The target is the bacterial UPF0102 protein C0603_09020, or possibly one domain of it. Its site spans a helix, several strands and neighbouring loops, and the binder is a 71-residue helical miniprotein. All structures and binding effects here are computed, not measured.

Target sequence: MSLLFGNKGEKKATDFLKKKGYKLLDKNYRCKYGEIDIIMEIGDILVFIEVKARSSEKYGLGYESVTTSKQEKLLKTAQTYMSENGERAARFDVVSIDGDKITHIENAF

Starting binder, the first lead: MSEAERFVAYHREGGQFSVTDYVRFERLLRTATPEEARALREVVEEQLEKKIAHVRREERRGLGLDDEEEQ

This is the structural model for those sequences.
Amino acid sequence: MSLLFGNKGEKKATDFLKKKGYKLLDKNYRCKYGEIDIIMEIGDILVFIEVKARSSEKYGLGYESVTTSKQEKLLKTAQTYMSENGERAARFDVVSIDGDKITHIENAF
Amino acid sequence: MSEAERFVAYHREGGQFSVTDYVRFERLLRTATPEEARALREVVEEQLEKKIAHVRREERRGLGLDDEEEQ
């Protein structure tokens, strides 16, 4: 059980994707290049997911938008996961959450 | 045409780009000539920038941040 289950945005994203038929493989995977919030699969496709939760208009890590440098760190982290767990067809999605509104952006990276 | 050149042409012509293509890009770099490496990096950077713009646009639409009244 991950000690990071307290993140409501990640839980909402996971639950949303499970209802769409995705299966959870890992959460908060880390390597020397960075961290990936959620790793799931749908059929034979491995799906890496970045969760962007806007904590309302007050404060938010949602303003830490993706730069190409962060994007590359995420992609290298995904590559590392696949080198450890087997290469397969894969994509990187974003799930953006604003309260109860969930936007799923497939192949975001 | 080399594999690197085909990769570059495919992605500049609007081919799909995903994490799988990034992994392939990293492999191609291992054996690329300096000219091929430059072209590979250029096209991947272009694709990453397009992805950022697309995500930002979709997030704004999903969050209702578009100003349709003013435009």
């Amino acid at each position: 059980m991950s000690l990071l289950f307290g993140n409501k945005g990640e839980k909402k994203a996971t639950d949303f994707l499970k209802k769409k038929g995705y299966k959870l493989l890992d959460k908060n995977y880390r390597c020397k290049y960075g961290e990936i919030d959620i790793i799931m699969e749908i059929g034979d496709i491995l799906v890496f997911i970045e969760v962007k939760a806007r904590s309302s208009e007050k404060y938010g890590l949602g303003y830490e938008s993706v730069t190409t440098s962060k994007q590359e760190k995420l992609l290298k982290t995904a590559q590392t996961y696949m080198s450890e767990n087997g290469e397969r067809a894969a994509r990187f999605d974003v799930v953006s959450i604003d309260g109860d509104k969930i936007t799923h952006i497939e192949n975001a990276f | 045409m080399s594999e690197a050149e085909r990769f570059v042409a495919y992605h500049r012509e609007g081919g799909q780009f995903s994490v799988t293509d990034y992994v392939r890009f990293e492999r191609l770099l291992r054996t690329a000539t300096p000219e091929e490496a430059r072209a590979l990096r250029e096209v991947v950077e272009e694709q990453l920038e397009k992805k950022i713009a697309h995500v930002r646009r979709e997030e704004r639409r999903g969050l209702g941040l578009d100003d349709e009244e003013e435009q």

## Candidate 1: F17V, L48G, E59Q

Given F17V, L48G and E59Q, the binder is predicted to bind far worse, with no reliable pose. In the lead, Phe17 makes a backbone hydrogen bond to target Asn107, Leu48 rests against target Gln71 and Glu72, and Glu59 forms a salt bridge with target Lys52. Glycine removes packing and tends to loosen helices, while glutamine removes the charge, but their effects cannot be separated.

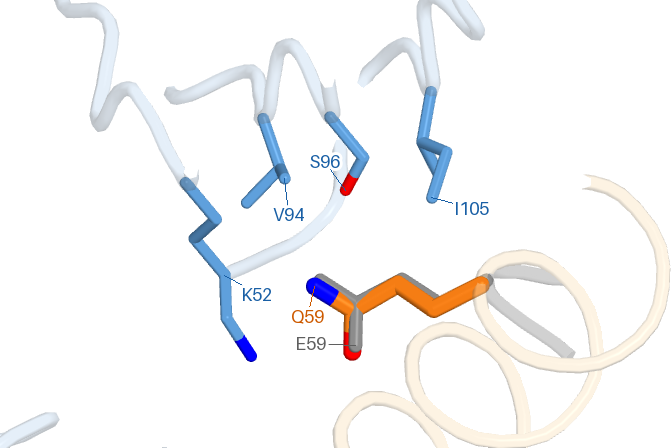
E59Q laid onto the earlier design's pose near target Lys52 and Ser96, with the old side chain gray, the new one orange and target residues blue. These views use one predicted model apiece and draw its polar contacts as dashes; the discussion ignores those that don't recur across predictions.

## Candidate 2: V19Y, E26Q

The V19Y, E26Q variant has far weaker predicted binding than the current lead and finds no dependable placement. Binder Val19 nestles among target Phe48, Leu75, Ala90 and Arg91, where tyrosine may be too bulky. Binder Glu26, which lies against target Gln79, changes little in size.

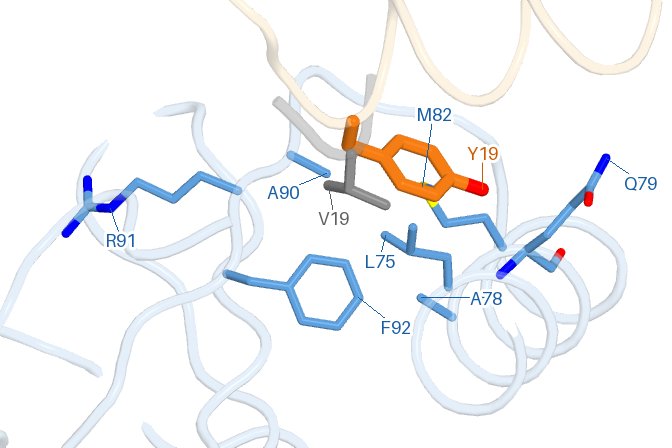
V19Y near target Leu75, Ala90 and Arg91.

## Candidate 3: H11F, I52L

Following H11F and I52L, the modelled complex is more stable. Binder position 11 has no lasting target contact either way. In helix 3, Ile52 touches target Val66 and Gln71, whereas Leu52 meets target Tyr63 and Thr67, perhaps because its branching fits this loop better. Binder Tyr22 also gains a hydrogen bond to target Glu72. Both mutations carry forward.

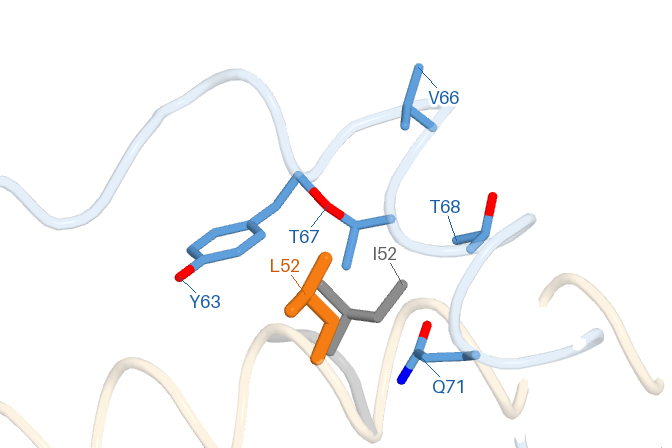
I52L near target Tyr63, Val66, Thr67 and Gln71.

## Candidate 4: V23Q, G62T

With V23Q and G62T, the candidate underperforms the current lead in prediction. Binder Gln23 keeps valine's contact with target Gln79 and adds a hydrogen bond to target Glu87. Binder Thr62 keeps the backbone bond to target Lys101 and adds one to target Thr103. Binder Tyr22 loses its bond to target Glu72, but the contacts do not clearly explain the decline.

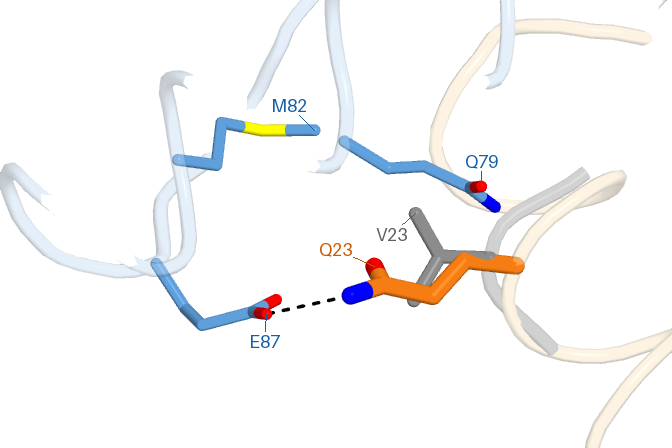
V23Q near target Gln79, Met82 and Glu87.

## Candidate 5: E26Q, D66E

E26Q and D66E move predicted binding upward. Binder Glu26 sits close to target Glu72, and glutamine plausibly relieves that repulsion while still lying against target Gln79. Binder loop position 66 stays clear of the target. The gain comes even though binder Tyr22 loses contact with Glu72. Both mutations are kept, making V19Y the likelier problem in candidate 2.

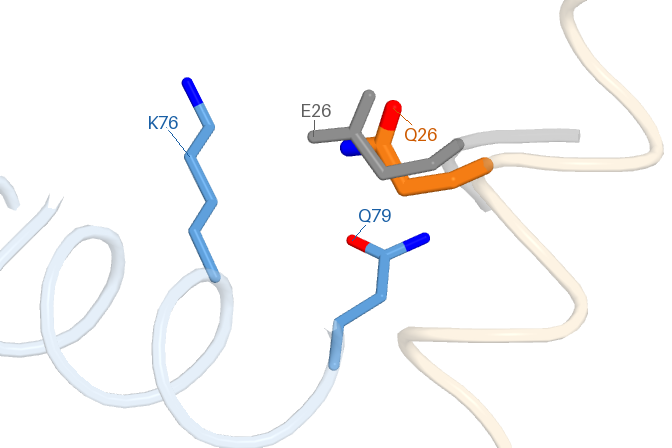
E26Q near target Lys76 and Gln79.

## Candidate 6: T20V, V23L

When T20V and V23L are modelled, the complex is greatly destabilized and its arrangement becomes uncertain. Binder Thr20 hydrogen bonds to the backbone of target Ala90, which valine's side chain cannot do. Leucine at binder position 23 may also crowd target Gln79. Either could be responsible.

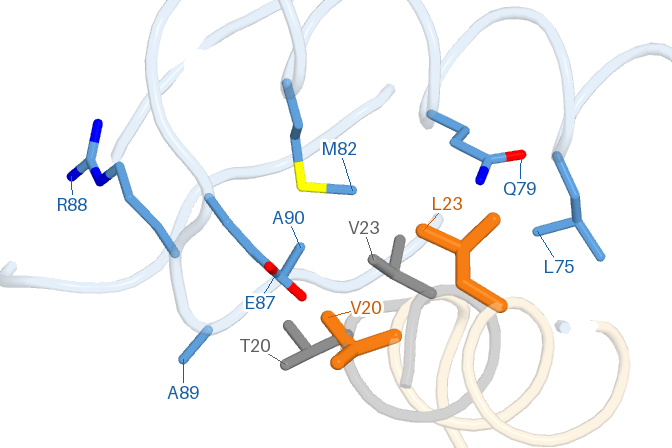
T20V and V23L near target Gln79, Glu87 and Ala90.

## Candidate 7: S18T, E59N

Given S18T and E59N, the binder is expected to bind about as well as before. Binder Thr18 only grazes target Ala90, losing serine's hydrogen bond. Binder Asn59 gives up target Lys52 and Ser96 but hydrogen bonds to target Arg54. New bonds, including binder Glu45 to target Thr68, may offset the losses, so the salt bridge looks replaceable. The current lead stays.

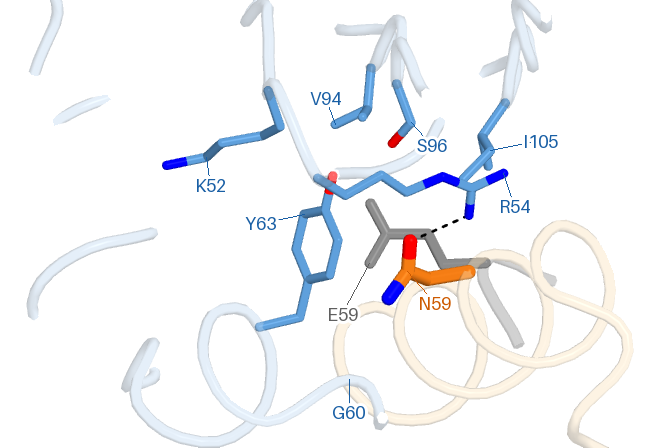
E59N near target Lys52, Arg54, Tyr63 and Ser96.

## Candidate 8: L48F

The L48F variant has stronger predicted binding than the current lead. Binder Leu48 covers target Gln71 and Glu72, while phenylalanine also reaches target Thr68 and Leu75. The broad ring probably buries more of this helix face, and binder Tyr22 regains its bond to target Glu72. As the only mutation, L48F earns the credit and carries forward.

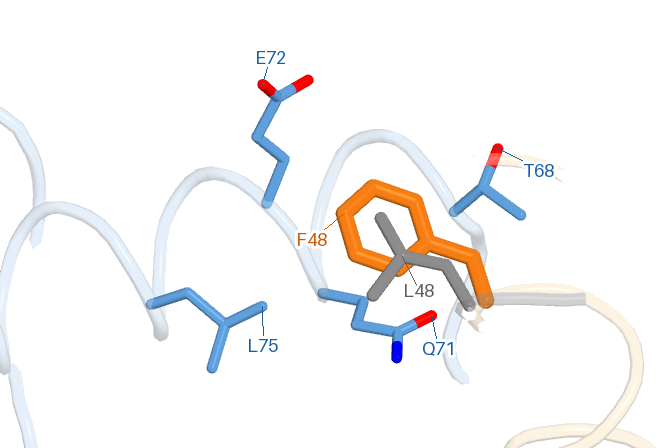
L48F against target Thr68, Gln71, Glu72 and Leu75.

## Candidate 9: F17T, Y22F, Q26H

Following F17T, Y22F and Q26H, the modelled complex is far less stable, with no trustworthy pose. Binder Tyr22 lies across target Glu72, Leu75 and Lys76, and phenylalanine lacks its hydrogen-bonding hydroxyl. Binder Gln26 has only faint contacts to lose. Candidate 5 improves without the tyrosine bond, so replacing binder Phe17, beside target Asn107, may matter too.

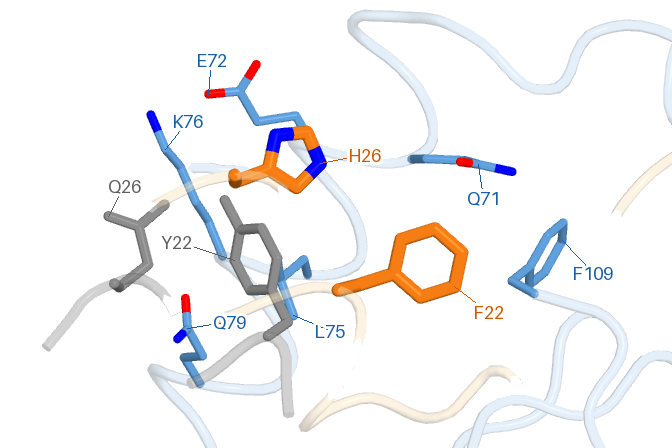
Y22F and Q26H near target Glu72, Leu75, Lys76 and Gln79.

## Candidate 10: T20S, Q26L, L52K

With T20S, Q26L and L52K, the prediction falls far short of the current lead. Binder Ser20 preserves the bond to target Ala90, and Leu26 just brushes target Gln79. Binder Leu52 is now tucked among target Val66, Thr67, Thr68, Gln71 and Phe109, and lysine trades that packing for a hydrogen bond to Thr68. Putting a charge in this spot is the likeliest cost, though binder Tyr22 also loses contacts.

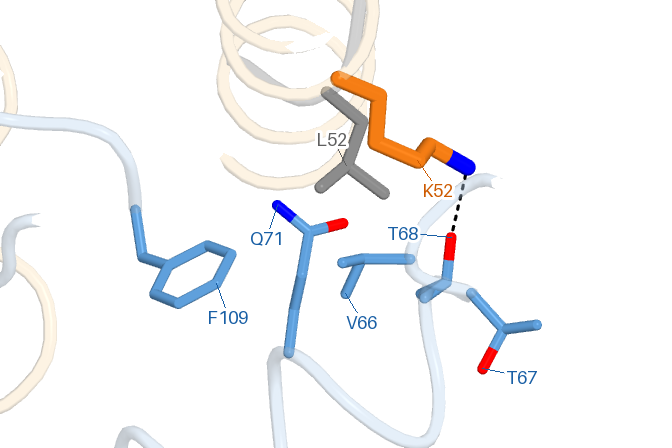
L52K near target Val66, Thr68, Gln71 and Phe109.

## Candidate 11: S18I, E58I, G62M

S18I, E58I and G62M send predicted binding sharply downward, leaving the docking unresolved. In the lead, Ser18 skims the target, Glu58 leans on target Ile105, and Gly62 bonds through its backbone to target Lys101. Methionine may crowd that close approach, but all these positions turn hydrophobic together and the cause is unclear.

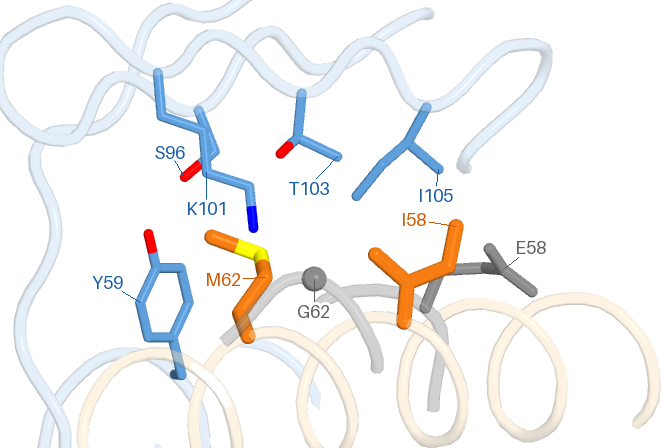
G62M and E58I near target Lys101, Thr103 and Ile105.

## Candidate 12: Y22K, V23L, G62W

When Y22K, V23L and G62W are modelled, the complex is severely destabilized and has no credible pose. Lysine replaces the binder ring lying on target Leu75 and brings positive charge near target Lys76. Leucine again adds bulk beside target Gln79, and tryptophan may not fit by target Lys101. Any of these could contribute.

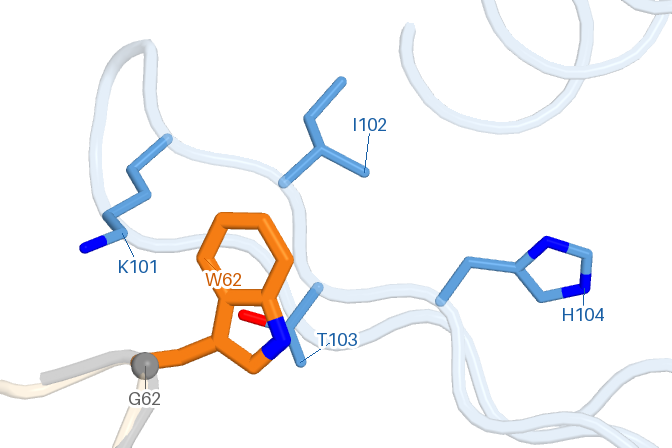
G62W laid onto the earlier design's pose near target Lys101 and Thr103.

## Candidate 13: Y22W

Given Y22W, the binder is predicted to bind far worse. Tryptophan still covers target Glu72, Leu75 and Lys76, but hydrogen bonds to target Gln79 instead of Glu72. In binder helix 3, Leu52, Glu59 and Leu63 each lose some packing. The larger ring may shift the whole binder, so a wider local footprint need not help.

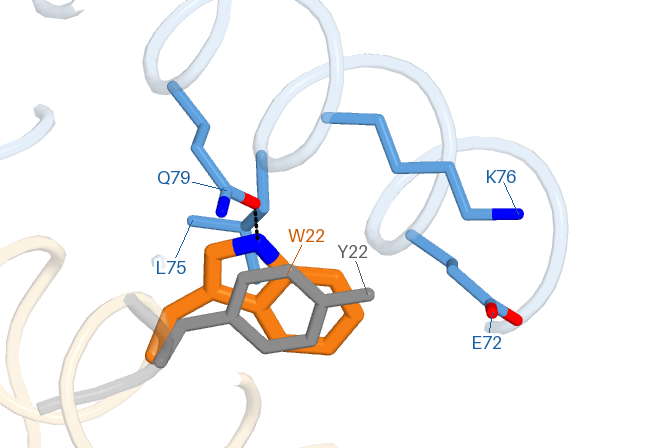
Y22W against target Glu72, Leu75, Lys76 and Gln79.

## Candidate 14: R27L, K51R, L63M

The R27L, K51R, L63M variant has far weaker predicted binding than the current lead. Binder Leu27 loses arginine's salt bridge to target Glu87, while Arg51 keeps lysine's contacts with target Asn107, Ala108 and Phe109. Binder Met63 hardly engages the target, where leucine packs against target Tyr63 and Asp98. Binder Leu52 and Glu59 also shed packing, suggesting a looser helix 3 fit.

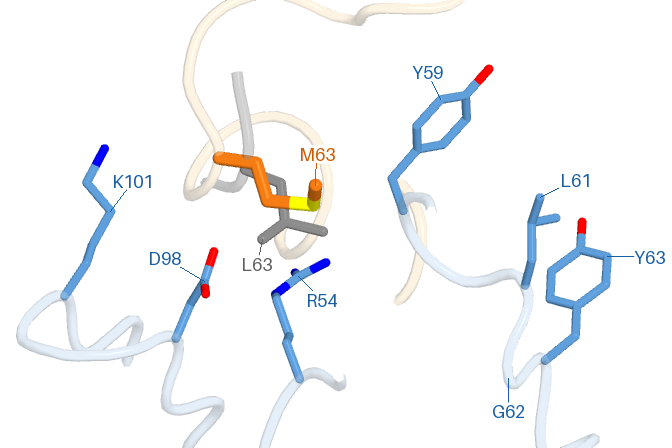
L63M near target Arg54, Tyr63, Asp98 and Lys101.

## Candidate 15: Y22Q, F48N

Following Y22Q and F48N, the modelled complex is far less stable and cannot be placed with confidence. Both binder rings cover target Glu72 and Leu75 in the lead. Smaller polar amides probably leave that stretch of helix poorly buried.

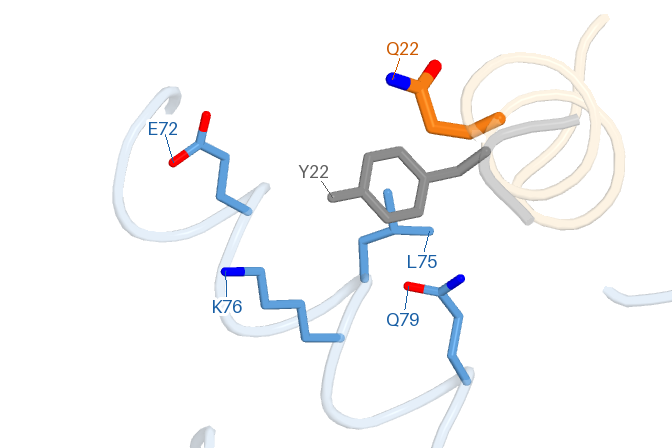
Y22Q near target Glu72, Leu75 and Lys76.

## Candidate 16: R24E, Q26S, G62A

With R24E, Q26S and G62A, the candidate outperforms the current lead in prediction. Binder position 24 remains off the interface. Binder Ser26 turns a glancing contact into a hydrogen bond with target Gln79. Binder Ala62 keeps the backbone bond to target Lys101 and adds packing on target Thr103, and alanine generally suits helices better than glycine. These gains may outweigh the lost salt bridge between binder Arg27 and target Glu87. All the mutations carry forward.

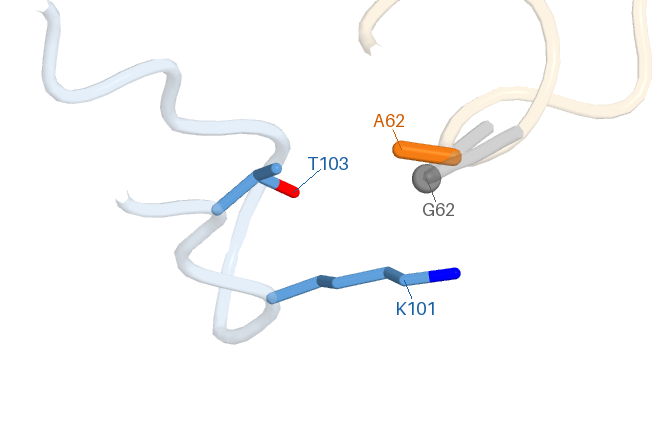
G62A beside target Lys101 and Thr103.

## Candidate 17: F17G, E59Q

F17G and E59Q drive predicted binding steeply downward, with no convincing pose. Glutamine removes the binder's salt bridge to target Lys52, though candidate 7 tolerates that loss. Binder Phe17 bonds to target Asn107 through its backbone, yet every candidate replacing it fares far worse. Its ring may help shape the loop, but no variant tests this alone.

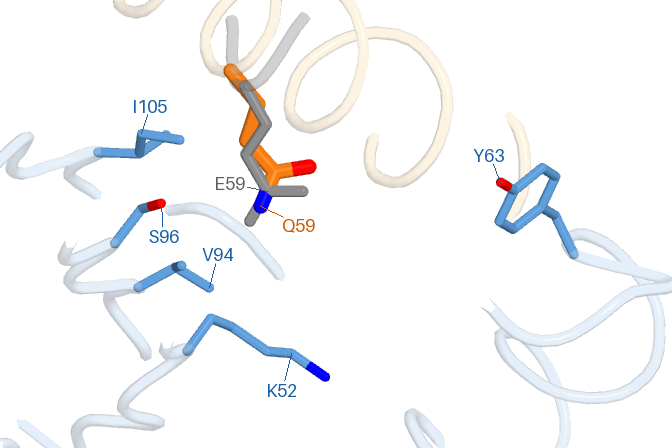
E59Q near target Lys52, Tyr63 and Ser96.

## The resulting design

Candidate 16 is the best overall, with a confidently modelled interface and far better predicted binding than the start. It carries H11F, R24E, E26S, L48F, I52L, G62A and D66E.

Final sequence: MSEAERFVAYFREGGQFSVTDYVEFSRLLRTATPEEARALREVVEEQFEKKLAHVRREERRALGLEDEEEQ

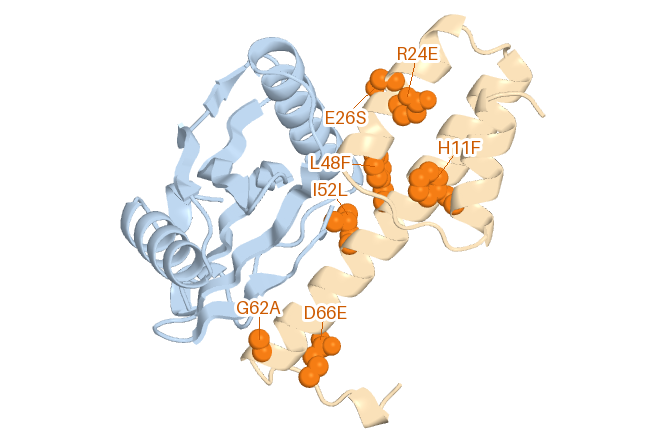
The final complex, with the target pale blue, the binder pale orange and side chains that differ from the start as orange spheres.

## What this target wants

The predictions favor covering the target helix around Glu72 and Leu75 with aromatic rings at binder positions 22 and 48. The clearest evidence is that phenylalanine beats leucine at 48 and tyrosine beats tryptophan at 22.

Less certainly, since these were tested in combination, they favor compact hydrophobic binder residues at 19, 23 and 52, a small neutral polar one at 26 facing target Gln79, and alanine at 62 against target Thr103. Binder Phe17, Thr20 and Lys51 hydrogen bond to target Asn107 or Ala90 and are worth keeping, as is binder Leu63. Binder position 59 accepts glutamate or asparagine.

The predictions argue against extra bulk at binder positions 19, 22, 23 and 62, small residues at 17 and 48, lysine at 52, and negative charge at 26 near target Glu72.